An antibody Fv against an archaeal PRC-barrel protein

We start with an antibody Fv lying across the strands of its target, a PRC-barrel domain-containing protein from a Thermoplasmata archaeon. All structures and binding effects here come from computation, not measurement.

The target: MPAFKMEDLRNKPVFDNNGVHVGEIILTQQDKKTKLVRIAQLQIDPNLKIKYPNINRSVISLDLNIVSVDPTTKKVSLVKTVEELSSFWK

The starting design: VH: QVQLQQSGPELVKPGVSVKISCKASGYTYTDYNIYWVKQRPGQGLEWIGWIIFDNGKTKYNEKFKGKATLTADTSSSTASMQLSSLTSEDSAVYFCARQLDEGDYYWGQGTSVTVSS VL: DIVLTQSPASLAVSLGQRATISCRASESLSILGFISLNWYQQKPGQPPKLLIYRGSDLASGIPARFSGSGSRTDFTLTINPVEADDVATYYCQQYFDVPYTFGSGTKLEIK

Folding the sequences together gives this model.
Amino acid sequence: MPAFKMEDLRNKPVFDNNGVHVGEIILTQQDKKTKLVRIAQLQIDPNLKIKYPNINRSVISLDLNIVSVDPTTKKVSLVKTVEELSSFWK
Amino acid sequence: QVQLQQSGPELVKPGVSVKISCKASGYTYTDYNIYWVKQRPGQGLEWIGWIIFDNGKTKYNEKFKGKATLTADTSSSTASMQLSSLTSEDSAVYFCARQLDEGDYYWGQGTSVTVSS
Amino acid sequence: DIVLTQSPASLAVSLGQRATISCRASESLSILGFISLNWYQQKPGQPPKLLIYRGSDLASGIPARFSGSGSRTDFTLTINPVEADDVATYYCQQYFDVPYTFGSGTKLEIK
């Protein structure tokens, strides 16, 4: 994957592994020790709850190891579907 | 190095508003959030909300919506919290904190607000 | 909201002994092994001081006698050996989802 500065991912939409829109990246952070970047604040799409009414999340933290970034389109996707992350929602 | 200087203590009557300032010093100011935390004597810590300094985007604990208003002024490197319609329940120490990186939290010294009749 | 329950509420430990403080979350703070939990130390009249982040990672400048462990919903702060400077109140805090929340605190004393 190409290297991204922390600011480069801000405001990008995030999709699940099936292309479902999950939310928007509000803030990224770097771990001081490992230098790995994470999604510090992901605003969950309020419309996601229409399809998945059990979702009770607003702004969450994710590590970048559960996302992939397409090197051509720069699309940010989770490596799993919303359903596969079911324990995460509840 | 990185310092957060908060405004001084407030002794006020019920029903007024106060504004607490939190001035950041250092070179990295714009792409981080400032957190606000309330601590009442003998009680724990309550998160009020955050503000992202460079774009003014906020998130509030629902408990504090309508009570607290967070703003940021990038030209003065100052974040502020206004507390409205004060009651005795608002008497507390209020902290601002900066998180630039995971594992790096820098806290202001705290601002005491005392609401008395 | 994610509720953090700390135990014990207070604890007295002899100098040189081990102190163990528990924090239980009402919902998992883990996703694929990554943990969104901080531990703070607070002395009277001071702001909180970060000790541990990500459940087990030692913050900059914190001595190795502080350690954090646990996963999902059950977390532990260990101080070993306890020194006189450790008299303080300790809080866990989650940053997994807003609103961020804190445990009720554990007061550590030397007996």

H: and L: mark heavy- and light-chain residues, numbered sequentially along each chain; target residues have no prefix. H:W50 rests against I26 and Q41, while CDR-H3 runs along Q29 to K32. CDR-L3 pairs its backbone with V59 and S61, and CDR-L1 reaches a hydrophobic patch around L62, I66 and F88. This is our first baseline.

We begin with H:Q99->H/L:I31->Y/L:L32->D/L:F96->L, which is predicted to be strongly deleterious. No reliable pose emerges, so we can only reason from the old contacts. H:Q99 hydrogen-bonds to Q29, L:F96 leans on R57, and L:I31 and L:L32 cover the hydrophobic patch. An aspartate there may be costly, but no mutation is isolated.

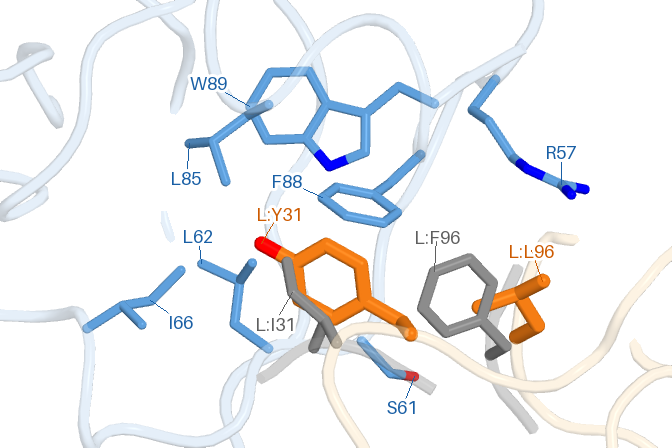
L:I31->Y and L:F96->L near R57, L62, I66 and F88, with old side chains gray, new ones orange and target residues blue. The close-ups each come from a single predicted structure, whose polar contacts are dashed; a bond that most other predictions lack is treated as absent in the text.

With H:W50->S, the modelled interface deteriorates severely. The variant cannot be placed with confidence. Serine is far too small to cover I26 and Q41 as tryptophan does, suggesting that this broad CDR-H2 ring anchors the heavy chain.

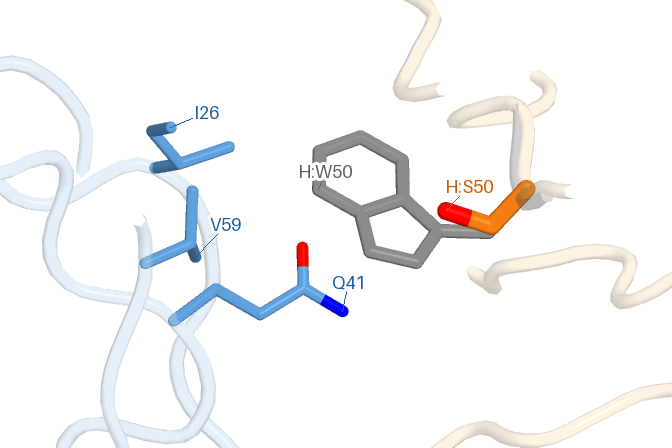
H:W50->S laid onto the baseline pose, beside I26, Q41 and V59.

Next, H:D54->T/H:N55->F/H:D101->I/H:E102->L is predicted to be highly deleterious, leaving the pose uncertain. In the baseline, H:D54 and H:E102 form salt bridges with R10 and R38 respectively, H:D101 meets Q30, and H:N55 grazes R10. Mostly greasy replacements probably suit this polar surface poorly.

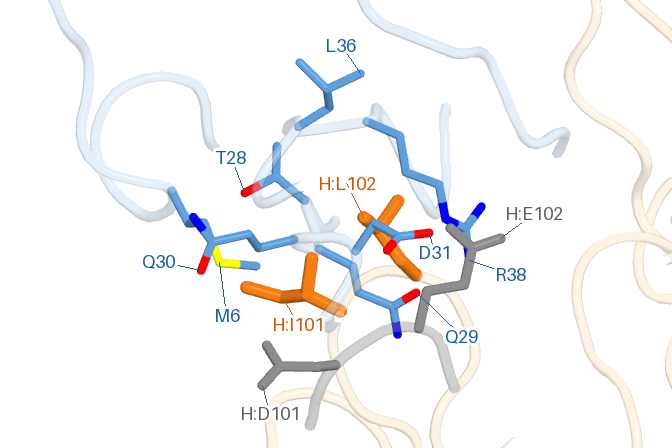
H:E102->L and H:D101->I laid onto the baseline pose, near Q30, D31 and R38.

With L:S30->T, the modelled interface improves, and we carry the mutation forward. Neither side chain holds a steady target contact from this CDR-L1 position. Elsewhere, H:D31 gains a salt bridge to R10, while bridges to E24 and R38 disappear. The contacts offer no clear explanation.

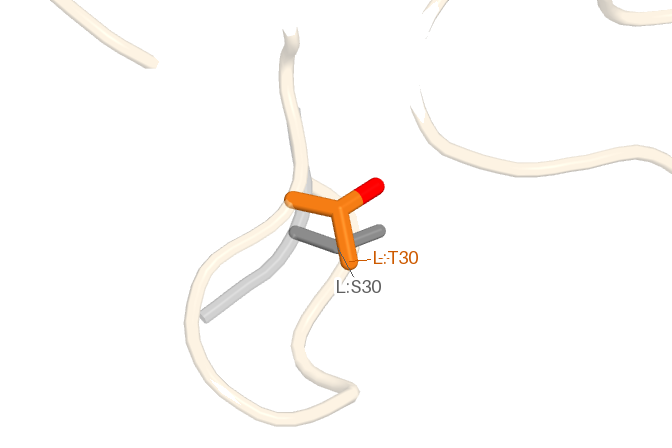
L:S30->T, with no target residue near enough to draw.

In CDR-L3, L:D97->S is predicted to be strongly deleterious. Aspartate makes a salt bridge with R57, touches I60 and hydrogen-bonds to the backbone of S58 and V59. The shorter, uncharged serine keeps only packing against R57, a loss that apparently matters in this background.

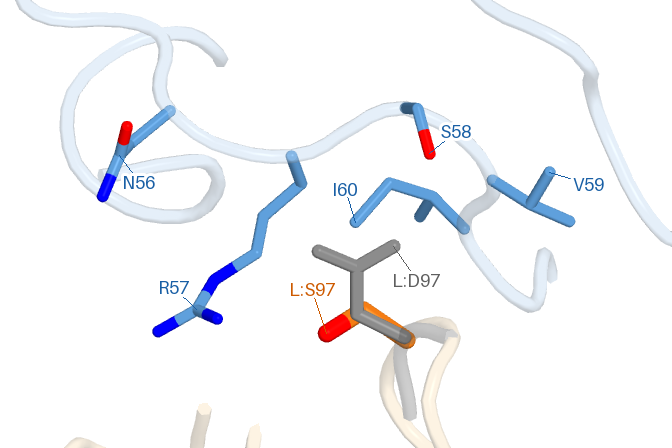
L:D97->S beside R57, S58, V59 and I60.

Now take H:K57->R/H:L100->G/L:D97->S. It is predicted to be beneficial and becomes the baseline. Where lysine only brushes E24, H:R57 forms a salt bridge, lies against I26 and hydrogen-bonds to Q43, as its broad guanidinium group allows. H:G100 adds a backbone hydrogen bond to Q29, where leucine has no steady contact. L:S97 again gives up the aspartate's network, so the heavy-chain pair presumably compensates, though we cannot separate their shares.

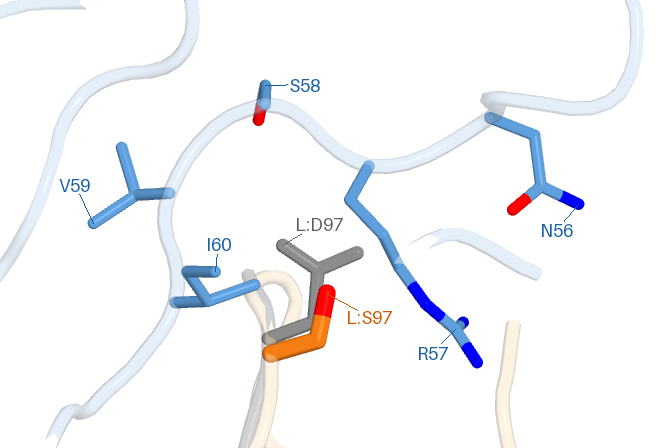
L:D97->S with the target stretch from N56 to I60.

Under L:I31->F, the modelled interface deteriorates. Both side chains touch F88, but L:F96 loses its own contact with that ring, even as contacts appear elsewhere. Perhaps the rigid phenylalanine competes for space around F88. We keep isoleucine.

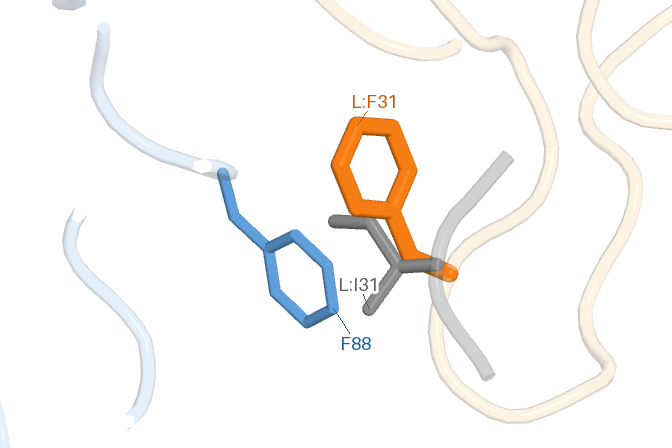
L:I31->F next to F88.

In CDR-H3, H:G103->D is predicted to be beneficial, and we adopt it. Glycine makes no lasting contact, whereas aspartate nestles against K32 and hydrogen-bonds to its backbone. H:Y32 also gains hydrogen bonds to Q30 and K35. These additions seem to outweigh placing a negative charge near the target's D31.

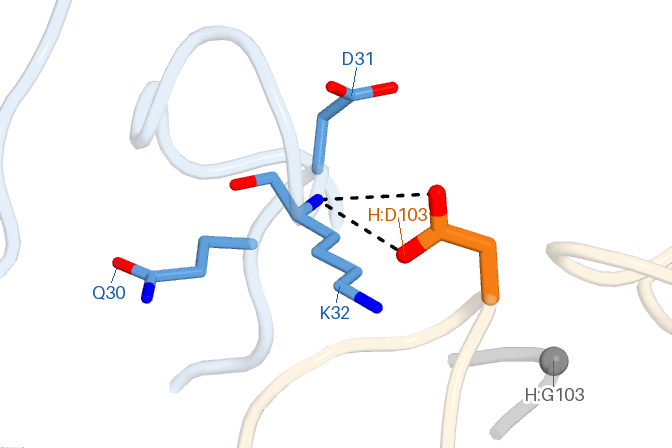
H:G103->D alongside Q30, D31 and K32.

With L:I31->M/L:L32->F/L:G33->T/L:Y95->F, the modelled interface improves, giving a new baseline. Flexible L:M31 reaches L62 as well as F88. L:F32 retains leucine's contacts with K80 and F88 and adds I66 and L85. L:T33 merely skims N65, while L:F95 keeps the I39 contact and the backbone hydrogen bond to S61, now also packing there. Fuller coverage of the hydrophobic patch is a plausible cause, but the credit belongs to the group.

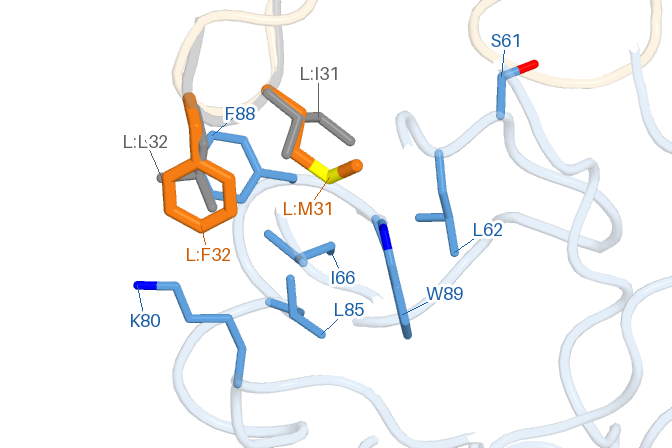
L:L32->F and L:I31->M among L62, I66, K80, L85 and F88.

The CDR-L1 mutation L:L29->V is predicted to be neutral. Neither residue steadily engages the target, so trimming the side chain apparently costs little. The baseline stays.

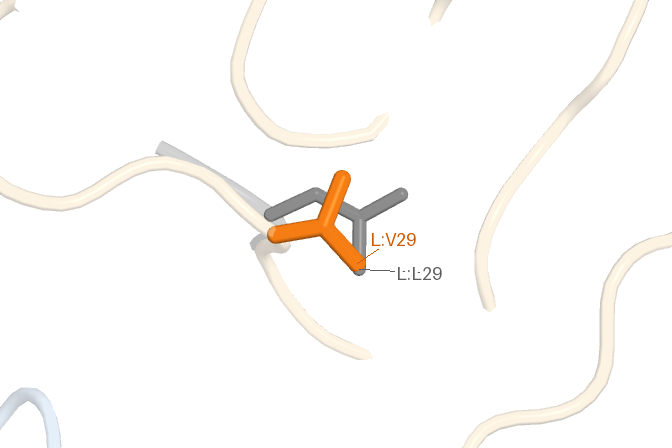
L:L29->V, with no target residue within drawing range.

With H:N33->A/H:G100->P/L:F34->L, the modelled interface is about as good as before. Alanine still meets L27. Proline, which lacks an amide hydrogen, loses glycine's backbone bond with Q30. L:L34 gives up L62 but keeps I39, S61 and D63, adding a backbone hydrogen bond to D63. Gains and losses may cancel, and we leave these mutations behind.

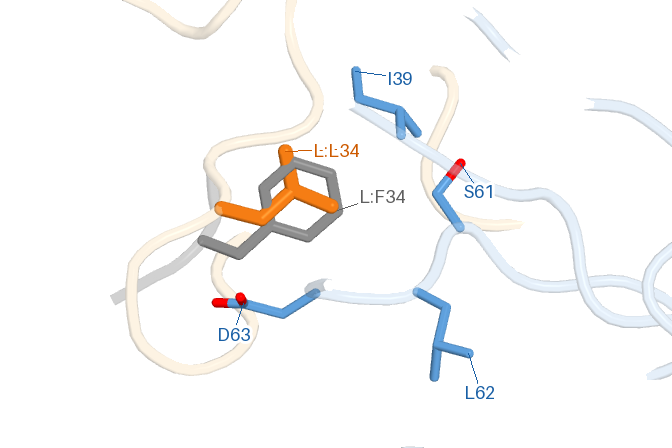
L:F34->L against I39, S61, L62 and D63.

The variant H:D54->H/L:F96->V/L:S97->I is predicted to be severely deleterious and yields no trustworthy pose. H:D54 hardly reaches R10 in the baseline, but L:F96 contacts F88 and pairs with the S61 backbone, and L:S97 hydrogen-bonds to R57. Two adjacent beta-branched residues might distort CDR-L3, though the histidine could also contribute.

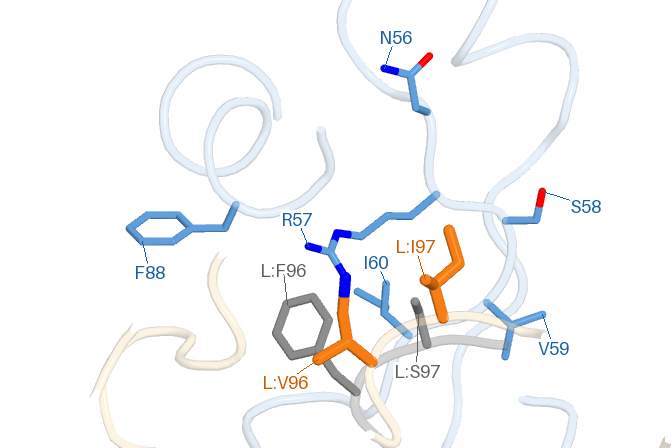
L:F96->V and L:S97->I near R57, V59, I60 and F88.

For L:E27->S/L:S60->G/L:F96->S/L:V98->N, the modelled interface deteriorates sharply. The salt bridge from L:E27 to R57 goes, as does the faint touch of L:S60 on K32. L:S96 trades F88 packing for a hydrogen bond to R57, while L:N98 keeps valine's contacts with V59. Both CDR-L3 backbone pairings survive, suggesting that they are insufficient alone. CDR-H3 also loses hydrogen bonds to Q30.

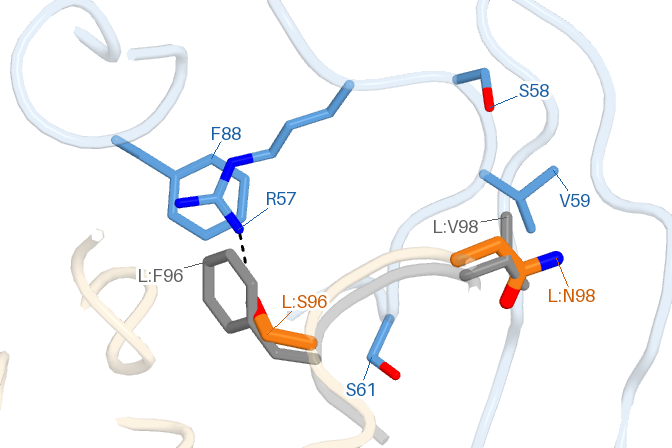
L:F96->S and L:V98->N with R57, V59, S61 and F88.

Back in CDR-H2, H:R57->F is predicted to be deleterious. Arginine bridges to E24 and lies along I26; phenylalanine holds neither. This site appears to favor a long, positively charged side chain over hydrophobic bulk, and arginine stays.

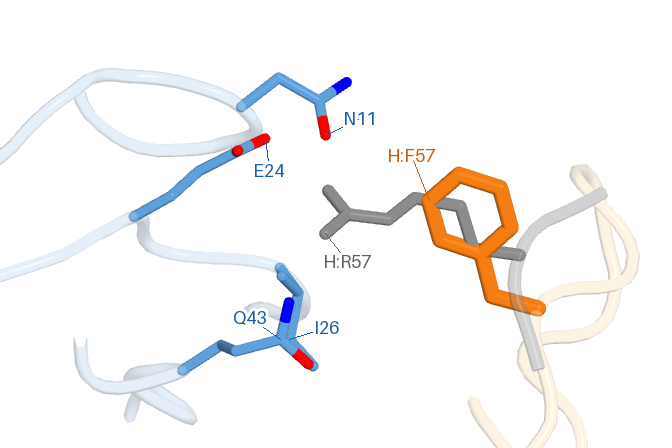
H:R57->F near E24, I26 and Q43.

With H:D31->Y in CDR-H1, the modelled interface deteriorates. Aspartate scarcely reaches M6, whereas tyrosine packs against both M6 and R10. However, H:G100, H:D101 and H:E102 all lose their hydrogen bonds to Q30. The local gain may come at the price of shifting CDR-H3.

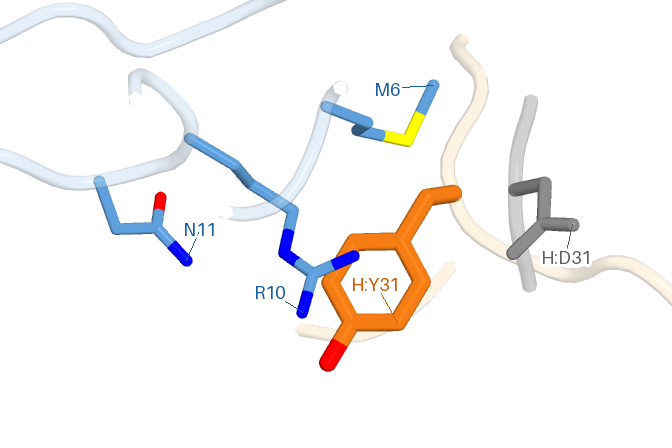
H:D31->Y beside M6, R10 and N11.

The best design overall therefore carries H:K57->R/H:L100->G/H:G103->D and L:S30->T/L:I31->M/L:L32->F/L:G33->T/L:Y95->F/L:D97->S. Its interface is modelled with confidence and is predicted to be far better than the starting one.

The final design: VH: QVQLQQSGPELVKPGVSVKISCKASGYTYTDYNIYWVKQRPGQGLEWIGWIIFDNGRTKYNEKFKGKATLTADTSSSTASMQLSSLTSEDSAVYFCARQGDEDDYYWGQGTSVTVSS VL: DIVLTQSPASLAVSLGQRATISCRASESLTMFTFISLNWYQQKPGQPPKLLIYRGSDLASGIPARFSGSGSRTDFTLTINPVEADDVATYYCQQFFSVPYTFGSGTKLEIK

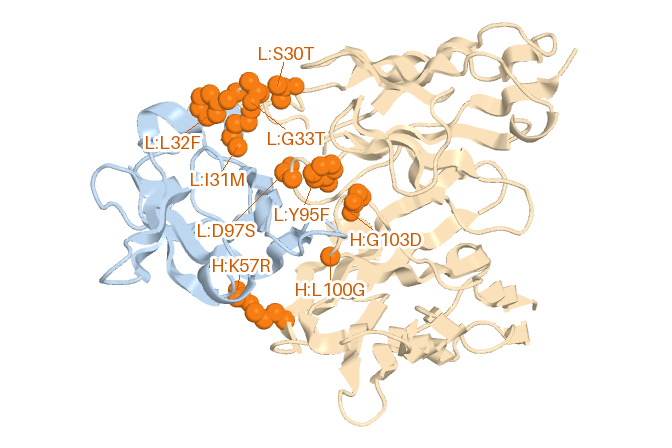
The final complex, with the target pale blue, the binder pale orange and side chains that differ from the start as orange spheres.

So what does this target want? The predictions favor a large aromatic at H:50 over I26, arginine at H:57 facing E24, and a CDR-H3 that pairs its backbone with Q30 while offering aspartates at H:103 and H:104 to K32. On the light chain, they favor hydrophobic cover for L62, I66, L85 and F88, supplied together by L:M31, L:F32 and L:F96. That goes with CDR-L3 backbone pairing to V59 and S61, and an acid at L:27 near R57.

They argue against shrinking H:W50, placing phenylalanine at H:57 or L:31, or adding bulk at H:31 at the expense of the Q30 bonds. Replacing L:F96 or stripping the CDR-H3 acids also looks risky, although that evidence comes only from combined mutations. Giving up the aspartate at L:97 is tolerated here only alongside other changes.